Shaping a minibinder for a bacterial nucleotidyltransferase

How can a small protein grip a surface where greasy and charged side chains lie close together? It has to cover the nonpolar groups while leaving the polar ones with either water or a new partner. This site, on a nucleotidyltransferase from Microbacteriaceae, consists mostly of strands that mix tryptophans and valines with arginines and acidic residues.

Target sequence: MSISYTAEAVTLWVDDDVPSRMVWNGRRWRVSDMPTPLEDLAWSRVTHPPMIRGWRFQATNELGVSFVFDVIWSVSDREWSLVRVYD

Starting binder, 91 residues: MKRKPTFEELKALQQQAKRELLRELGIPEEEVELESLEEEEYDPSQYDAYGPAFYSGAAYGYLVYKDGTPMPERPFNRAFLRVLDRWEAAQ

This is the structural model for those sequences.
Amino acid sequence: MSISYTAEAVTLWVDDDVPSRMVWNGRRWRVSDMPTPLEDLAWSRVTHPPMIRGWRFQATNELGVSFVFDVIWSVSDREWSLVRVYD
Amino acid sequence: MKRKPTFEELKALQQQAKRELLRELGIPEEEVELESLEEEEYDPSQYDAYGPAFYSGAAYGYLVYKDGTPMPERPFNRAFLRVLDRWEAAQ
């Protein structure tokens, strides 16, 4: 397993408020698990209110490659930003 | 209150953003296509102060080369937001 950190913008499609598809790194990725809000993954959510709108999900591209992605919504940039990839 | 674009207006805004970006990059328009959500996927009731955050204003489309490879997302996102901001200011 490798962890990469990035600040790349991604195109994220959301169906019924849940990520379903993403375009990143020249590929189309289909979400292949049940996405988890990043604020639900915080080990200490009692330290501050939810300040991050983000998701962790597994997605699979057209070549059958799957990674886990952490994406966040950047209010200031008005974009989804990929912050980590777990391959 | 700013009204939200209709689906037709959204498509026009995306096409304008595509034209402006490709002109800036020196890429002929015929070498790139816009891929976007379908009309049934567009819900303007969710286009509010938090709207683009959940439905990705920039993800209302992305550009692809003729071979089907998506272009980097951020340049188009920036062009689309610029065009959208101008449109909203004119309403």

Every structure and outcome here is computed rather than measured, with each effect judged by comparing modelled interfaces. Each candidate makes one or more substitutions in the baseline, the best binder so far.

What happens when binder loop residue Pro52 changes to Ile?

Prediction: The substitution is predicted to boost binding. Pro52 rests against target Trp73, whereas Ile52 has no lasting partner. Instead, binder Phe54 gains contact with target Met51 and Trp73, and binder Ala58 forms a backbone hydrogen bond with target Leu12. Removing proline's constraint may let the loop settle better. Ile52 enters the baseline.

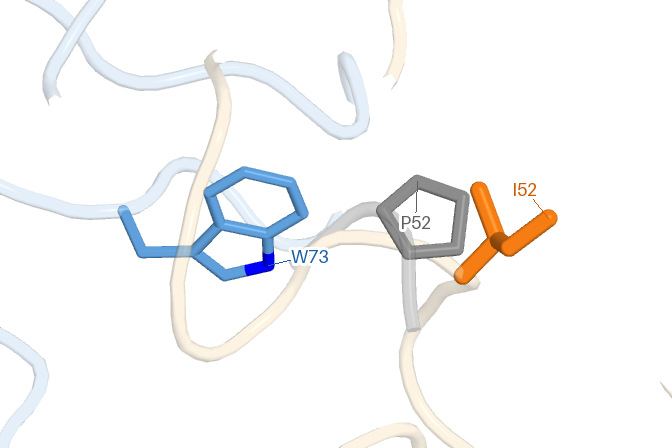
Pro52 to Ile near target Trp73, with the old side chain gray, the new one orange and target residues blue. Each close-up shows one of several predicted models, with close polar atoms joined by dashes; the text goes by what most predictions agree on, which may be fewer bonds.

How does Leu81 to Phe, in the binder's second helix, fare?

Prediction: Modelled binding diminishes sharply, so Leu81 stays. Both side chains lie against target Arg78, but hydrogen bonds to target Leu12, Arg78 and Glu79 disappear elsewhere. The larger ring may displace the binder, at a cost that new contacts with target Val14 do not repay.

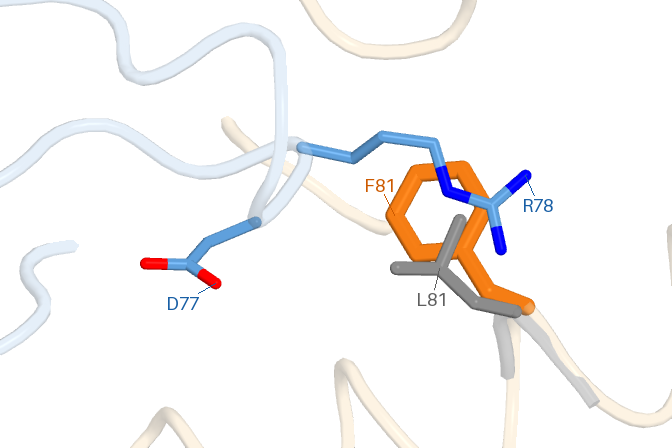
Leu81 to Phe beside target Asp77 and Arg78.

What about Pro70 to Ile in a loop, together with Glu73 to Pro in the second helix?

Prediction: This pair is predicted to boost binding. Ile70 keeps proline's contacts with target Val23, Gly26 and Arg28 and adds Arg27. Pro73 still covers target Ala9 and Val10, giving up glutamate's contact with Val23 and hydrogen bond to Thr11. Nonpolar coverage may outweigh these and other losses, though the two contributions are not separated here. Both carry forward.

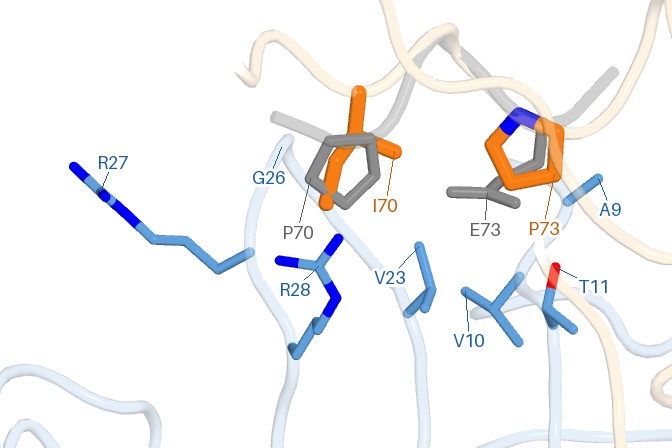
Pro70 to Ile and Glu73 to Pro among target Ala9, Val10, Val23 and Gly26 through Arg28.

What follows from Glu35 to Lys, Ser36 to Met and Leu37 to Pro, where the binder's first strand becomes a loop?

Prediction: A boost in binding is expected, and all three join the baseline. Position 35 loses its salt bridge to target Arg28, and position 36 still only grazes target Trp13. Pro37, however, settles against that tryptophan, which leucine hardly reaches, and binder Tyr60 gains a backbone hydrogen bond to it. Proline rings suit aromatic faces, a plausible explanation that this combination cannot isolate.

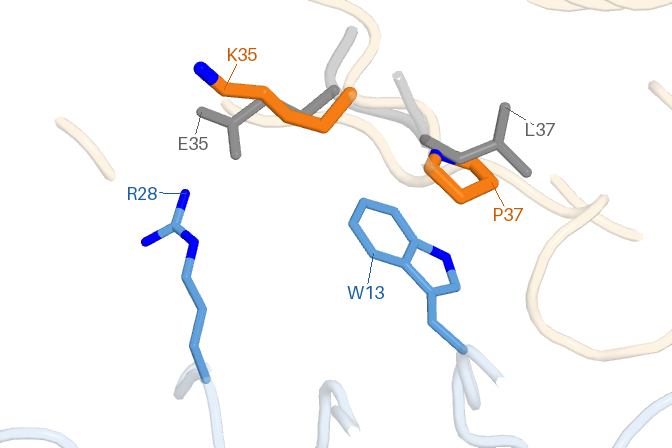
Glu35 to Lys and Leu37 to Pro near target Trp13 and Arg28.

How does the new baseline respond to Lys35 to Tyr with Leu81 to Val?

Prediction: Computed binding is about the same, and neither is kept. Tyr35, like lysine, only brushes target Trp13 and Arg28, while Val81 preserves leucine's contact with target Arg78. A smaller aliphatic side chain seems sufficient there.

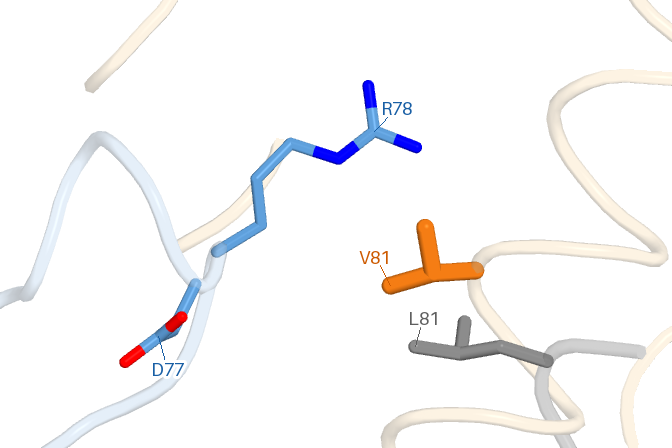
Leu81 to Val beside target Asp77 and Arg78.

What does Lys35 to Met do alone?

Prediction: Binding is predicted to hold steady, and Lys35 remains. Methionine retains the faint contact with target Trp13 and drops the one with Arg28, suggesting that lysine's charge matters little.

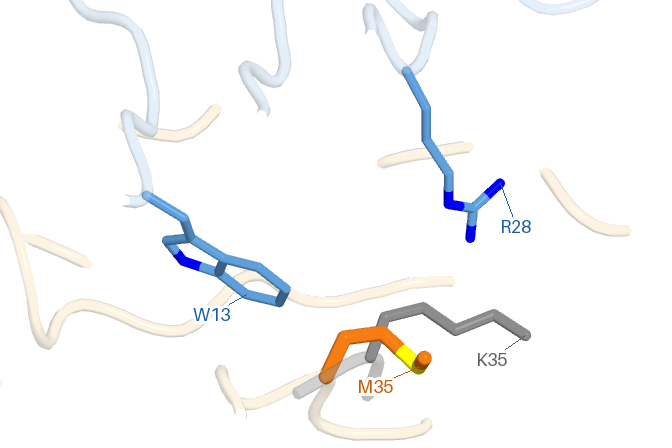
Lys35 to Met near target Trp13 and Arg28.

What happens with Pro73 to Glu, restoring the starting residue?

Prediction: This is predicted to diminish binding greatly. Glu73 meets target Val23 in place of Ala9 and Val10, the binder shifts, and its Tyr60 loses contacts with target Trp13 and Glu79. A long, charged side chain appears poorly suited to this small nonpolar patch. Pro73 stays.

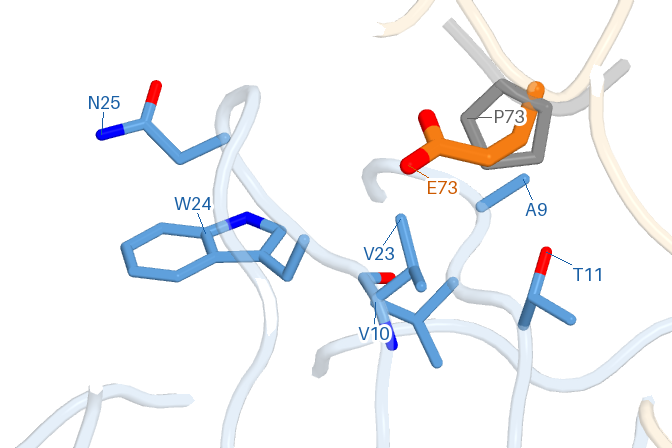
Pro73 to Glu near target Ala9, Val10, Thr11 and Val23.

How do Glu41 to Lys, Ile70 to Thr and Pro73 to Ala act together?

Prediction: Modelled binding hardly changes, so the baseline stands. Loop position 41 trades a salt bridge with target Arg21 for one with Asp15. Thr70 gives up packing against target Arg27 and Arg28 but hydrogen bonds to the backbone of Gly26 and Arg27. Ala73 covers the same patch as proline, and binder Tyr62 loses its hydrogen bond to target Arg28. Gains and losses may cancel.

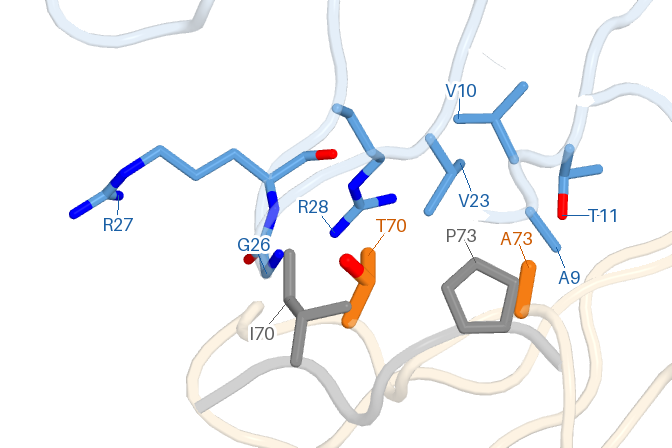
Ile70 to Thr and Pro73 to Ala among target Ala9, Val10, Val23 and Gly26 through Arg28.

What comes of three loop substitutions, Pro37 to Leu, Phe54 to Leu and Gly61 to His?

Prediction: Expected binding diminishes severely, and the binder cannot be placed reliably. In the baseline, which is retained, Pro37 covers target Trp13, Phe54 nestles among target Arg53, Trp73 and Trp80, and Gly61 skims target Thr11. Losing either ring or crowding the glycine's space could be responsible.

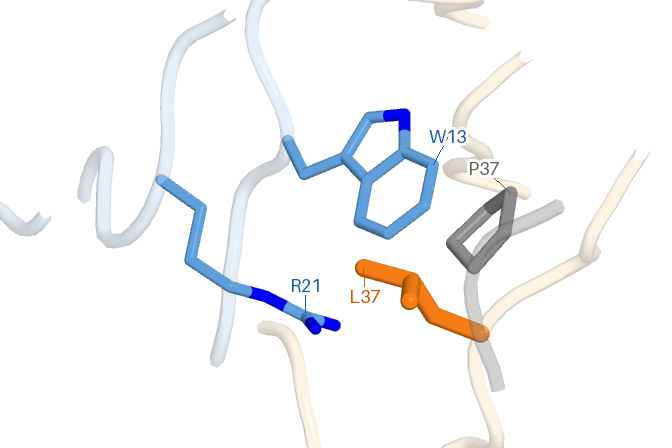
Pro37 to Leu near target Trp13 and Arg21, with the candidate laid onto the baseline's pose.

And Phe54 to Leu combined with Ala58 to Val and Tyr60 to Phe?

Prediction: These loop changes are predicted to diminish binding and are dropped. Leu54 loses phenylalanine's packing, and Val58 loses alanine's light contacts. Phe60 keeps the backbone hydrogen bond to target Trp13, but loses tyrosine's bond to the target Arg78 backbone and its packing against Trp73 and Glu79. Both the missing ring and the missing hydroxyl may contribute.

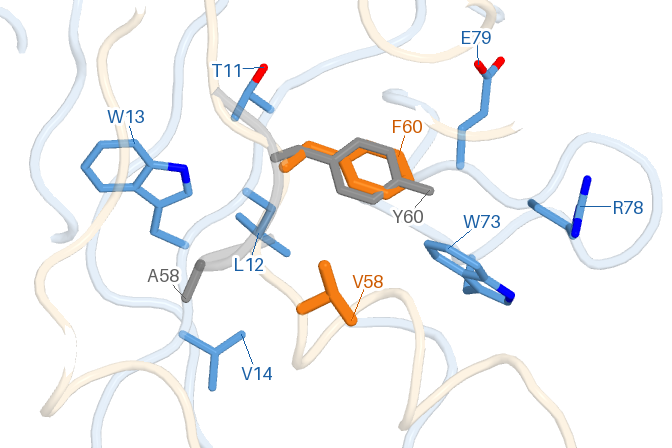
Tyr60 to Phe and Ala58 to Val near target Trp13, Trp73, Arg78 and Glu79.

What is the effect of Tyr62 to Phe in the binder's second strand?

Prediction: Computed binding diminishes steeply, with no dependable arrangement of the complex. Tyr62, which stays, lies against target Trp13 and Val23 and hydrogen bonds to Arg28. Only the hydroxyl is removed, so it appears important. Yet the Thr70 candidate loses that bond at no net cost, so the bond alone may not explain the result.

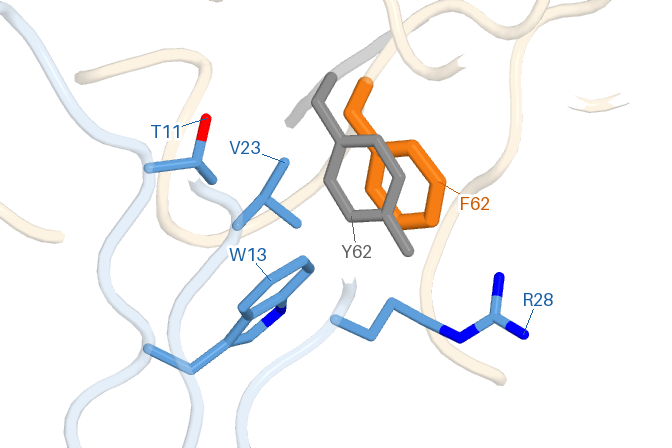
Tyr62 to Phe among target Thr11, Trp13, Val23 and Arg28.

How does Lys35 to Gly compare with the baseline?

Prediction: It is predicted to diminish binding strongly and is set aside. Lysine's faint contacts vanish, and binder Pro37 and Tyr60 both lose their hold on target Trp13. Since Met and Tyr are tolerated here, glycine's flexibility probably unsettles the strand that positions these neighbours.

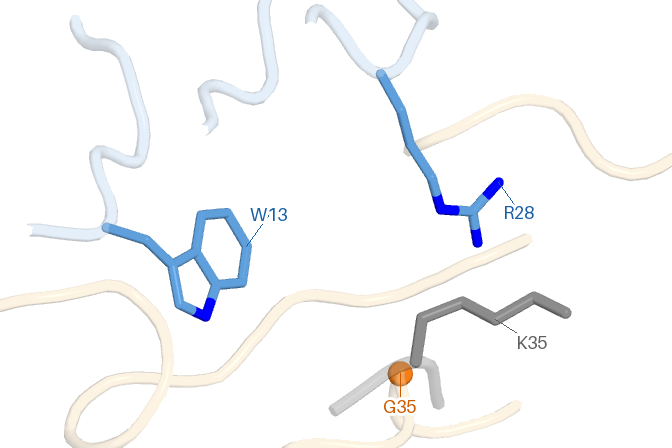
Lys35 to Gly near target Trp13 and Arg28.

What about Tyr62 to Met?

Prediction: Modelled binding is greatly diminished, and the baseline is unchanged. Methionine touches target Val23 and Arg28 but supplies neither the packing against Trp13 nor the hydrogen bond. A flexible nonpolar chain apparently cannot replace tyrosine's ring and hydroxyl.

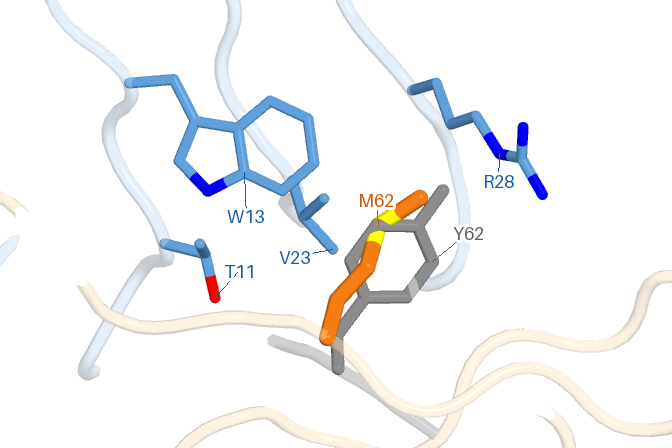
Tyr62 to Met among target Thr11, Trp13, Val23 and Arg28.

What results from the loop substitutions Tyr55 to Val and Tyr60 to Trp?

Prediction: Together they are predicted to diminish binding sharply, so neither is adopted. Position 55 only grazes target Trp73 either way. Trp60 retains contacts with target Trp13 and Trp73 but loses those with Arg78 and Glu79, and binder Asn77 loses its hydrogen bond to target Glu79. The resemblance to the Phe60 candidate points toward tyrosine's hydroxyl, though neither isolates it.

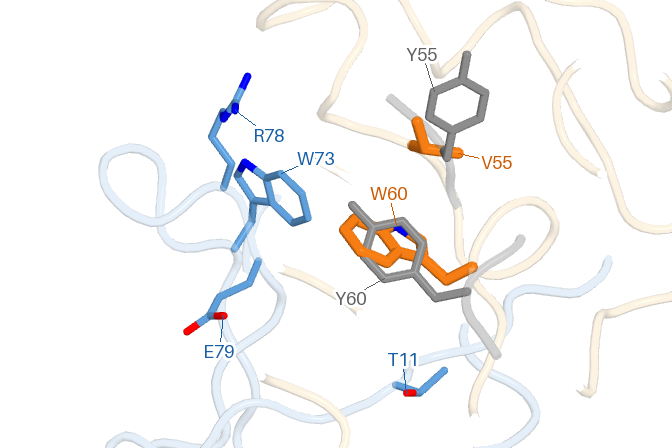
Tyr60 to Trp and Tyr55 to Val near target Thr11, Trp73, Arg78 and Glu79.

How does Ile70 to Phe affect the interface?

Prediction: Expected binding diminishes by a wide margin, and Ile70 stays. The ring keeps isoleucine's partners and adds target Val23, but binder Tyr62 loses its hydrogen bond to target Arg28. The tolerated Thr70 candidate also loses this bond, so the difference may be phenylalanine's bulk or its lack of compensating hydrogen bonds.

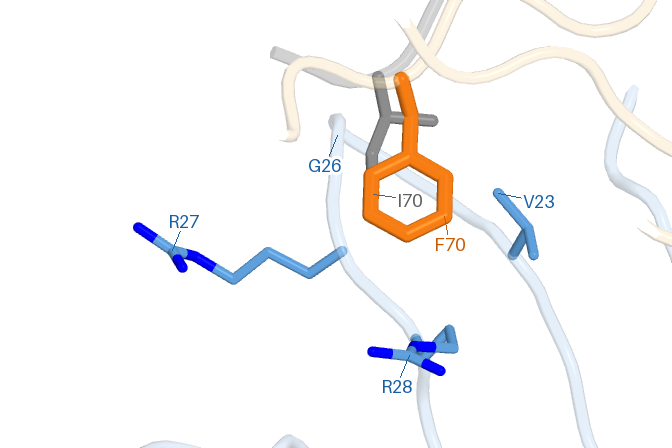
Ile70 to Phe beside target Val23, Gly26, Arg27 and Arg28.

What does Gln46 to Lys do in a binder loop?

Prediction: Binding is predicted to stay much the same, and Gln46 is retained. Glutamine hardly reaches target Asp17, while lysine lies against it and forms a salt bridge. The cost of pulling both charges away from water may offset their attraction.

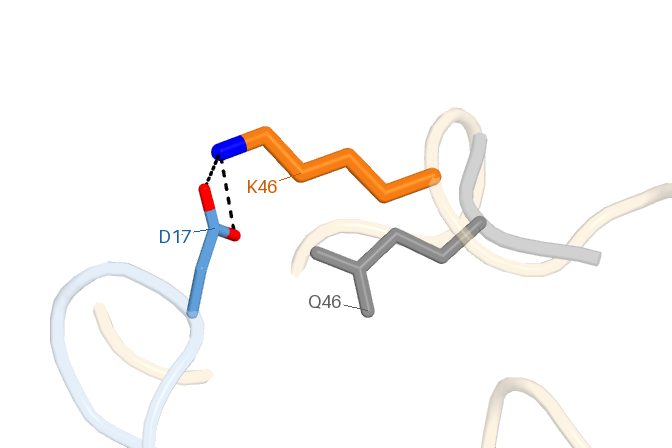
Gln46 to Lys beside target Asp17, with the baseline laid onto the candidate's pose.

What happens with Phe54 to Met, Ser56 to Phe and Tyr62 to Arg?

Prediction: Computed binding diminishes drastically, leaving no trustworthy placement, and the candidate is discarded. It removes two packed aromatic rings and adds bulk where Ser56 skims target Leu12, Val14 and Trp80. Arg62 might also repel target Arg28, but these causes cannot be separated.

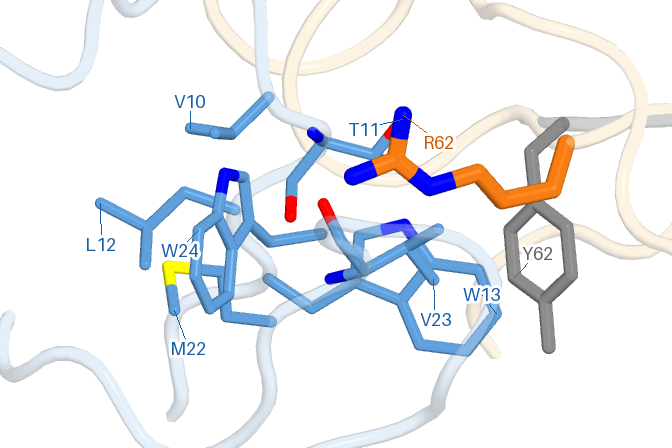
Tyr62 to Arg near target Thr11, Trp13 and Val23, with the candidate laid onto the baseline's pose.

The best design overall carries Glu35 to Lys, Ser36 to Met, Leu37 to Pro, Pro52 to Ile, Pro70 to Ile and Glu73 to Pro. It is predicted to bind far better than the starting binder, through a confidently modelled interface.

Final sequence: MKRKPTFEELKALQQQAKRELLRELGIPEEEVELKMPEEEEYDPSQYDAYGIAFYSGAAYGYLVYKDGTIMPPRPFNRAFLRVLDRWEAAQ

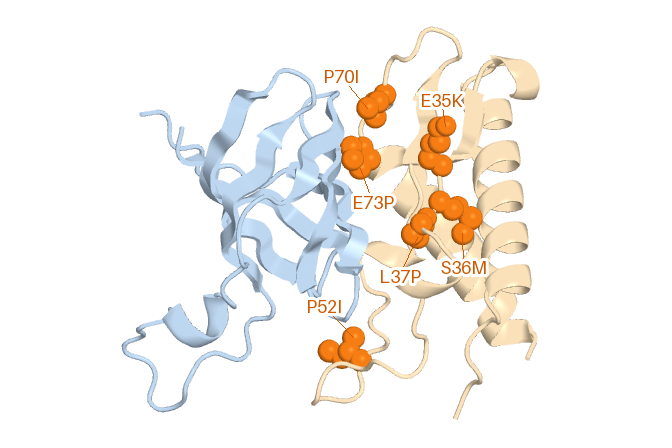
The final complex, with the target pale blue, the binder pale orange and side chains that differ from the start as orange spheres.

The predictions favor an aromatic centre on the binder. The clearest case is Tyr62, with its ring against target Trp13 and Val23 and a hydrogen bond to Arg28. Combined substitutions also support Phe54 against target Arg53, Trp73 and Trp80, and Tyr60 linking target Trp13 to Arg78 and Glu79.

Around this centre, they favor compact nonpolar side chains: Pro37 on target Trp13, Ile70 along target Gly26 through Arg28, Pro73 (or perhaps Ala) on target Ala9 and Val10, and Leu81 (or perhaps Val) on target Arg78. Binder Glu41, Arg74 and Asp85 pair with target Arg21, Glu79 and Arg78 respectively, although an extra salt bridge brings no evident gain. In the binder, the predictions argue against glycine at 35, glutamate at 73, phenylalanine at 70 or 81, and replacing the central aromatics, even with close chemical relatives.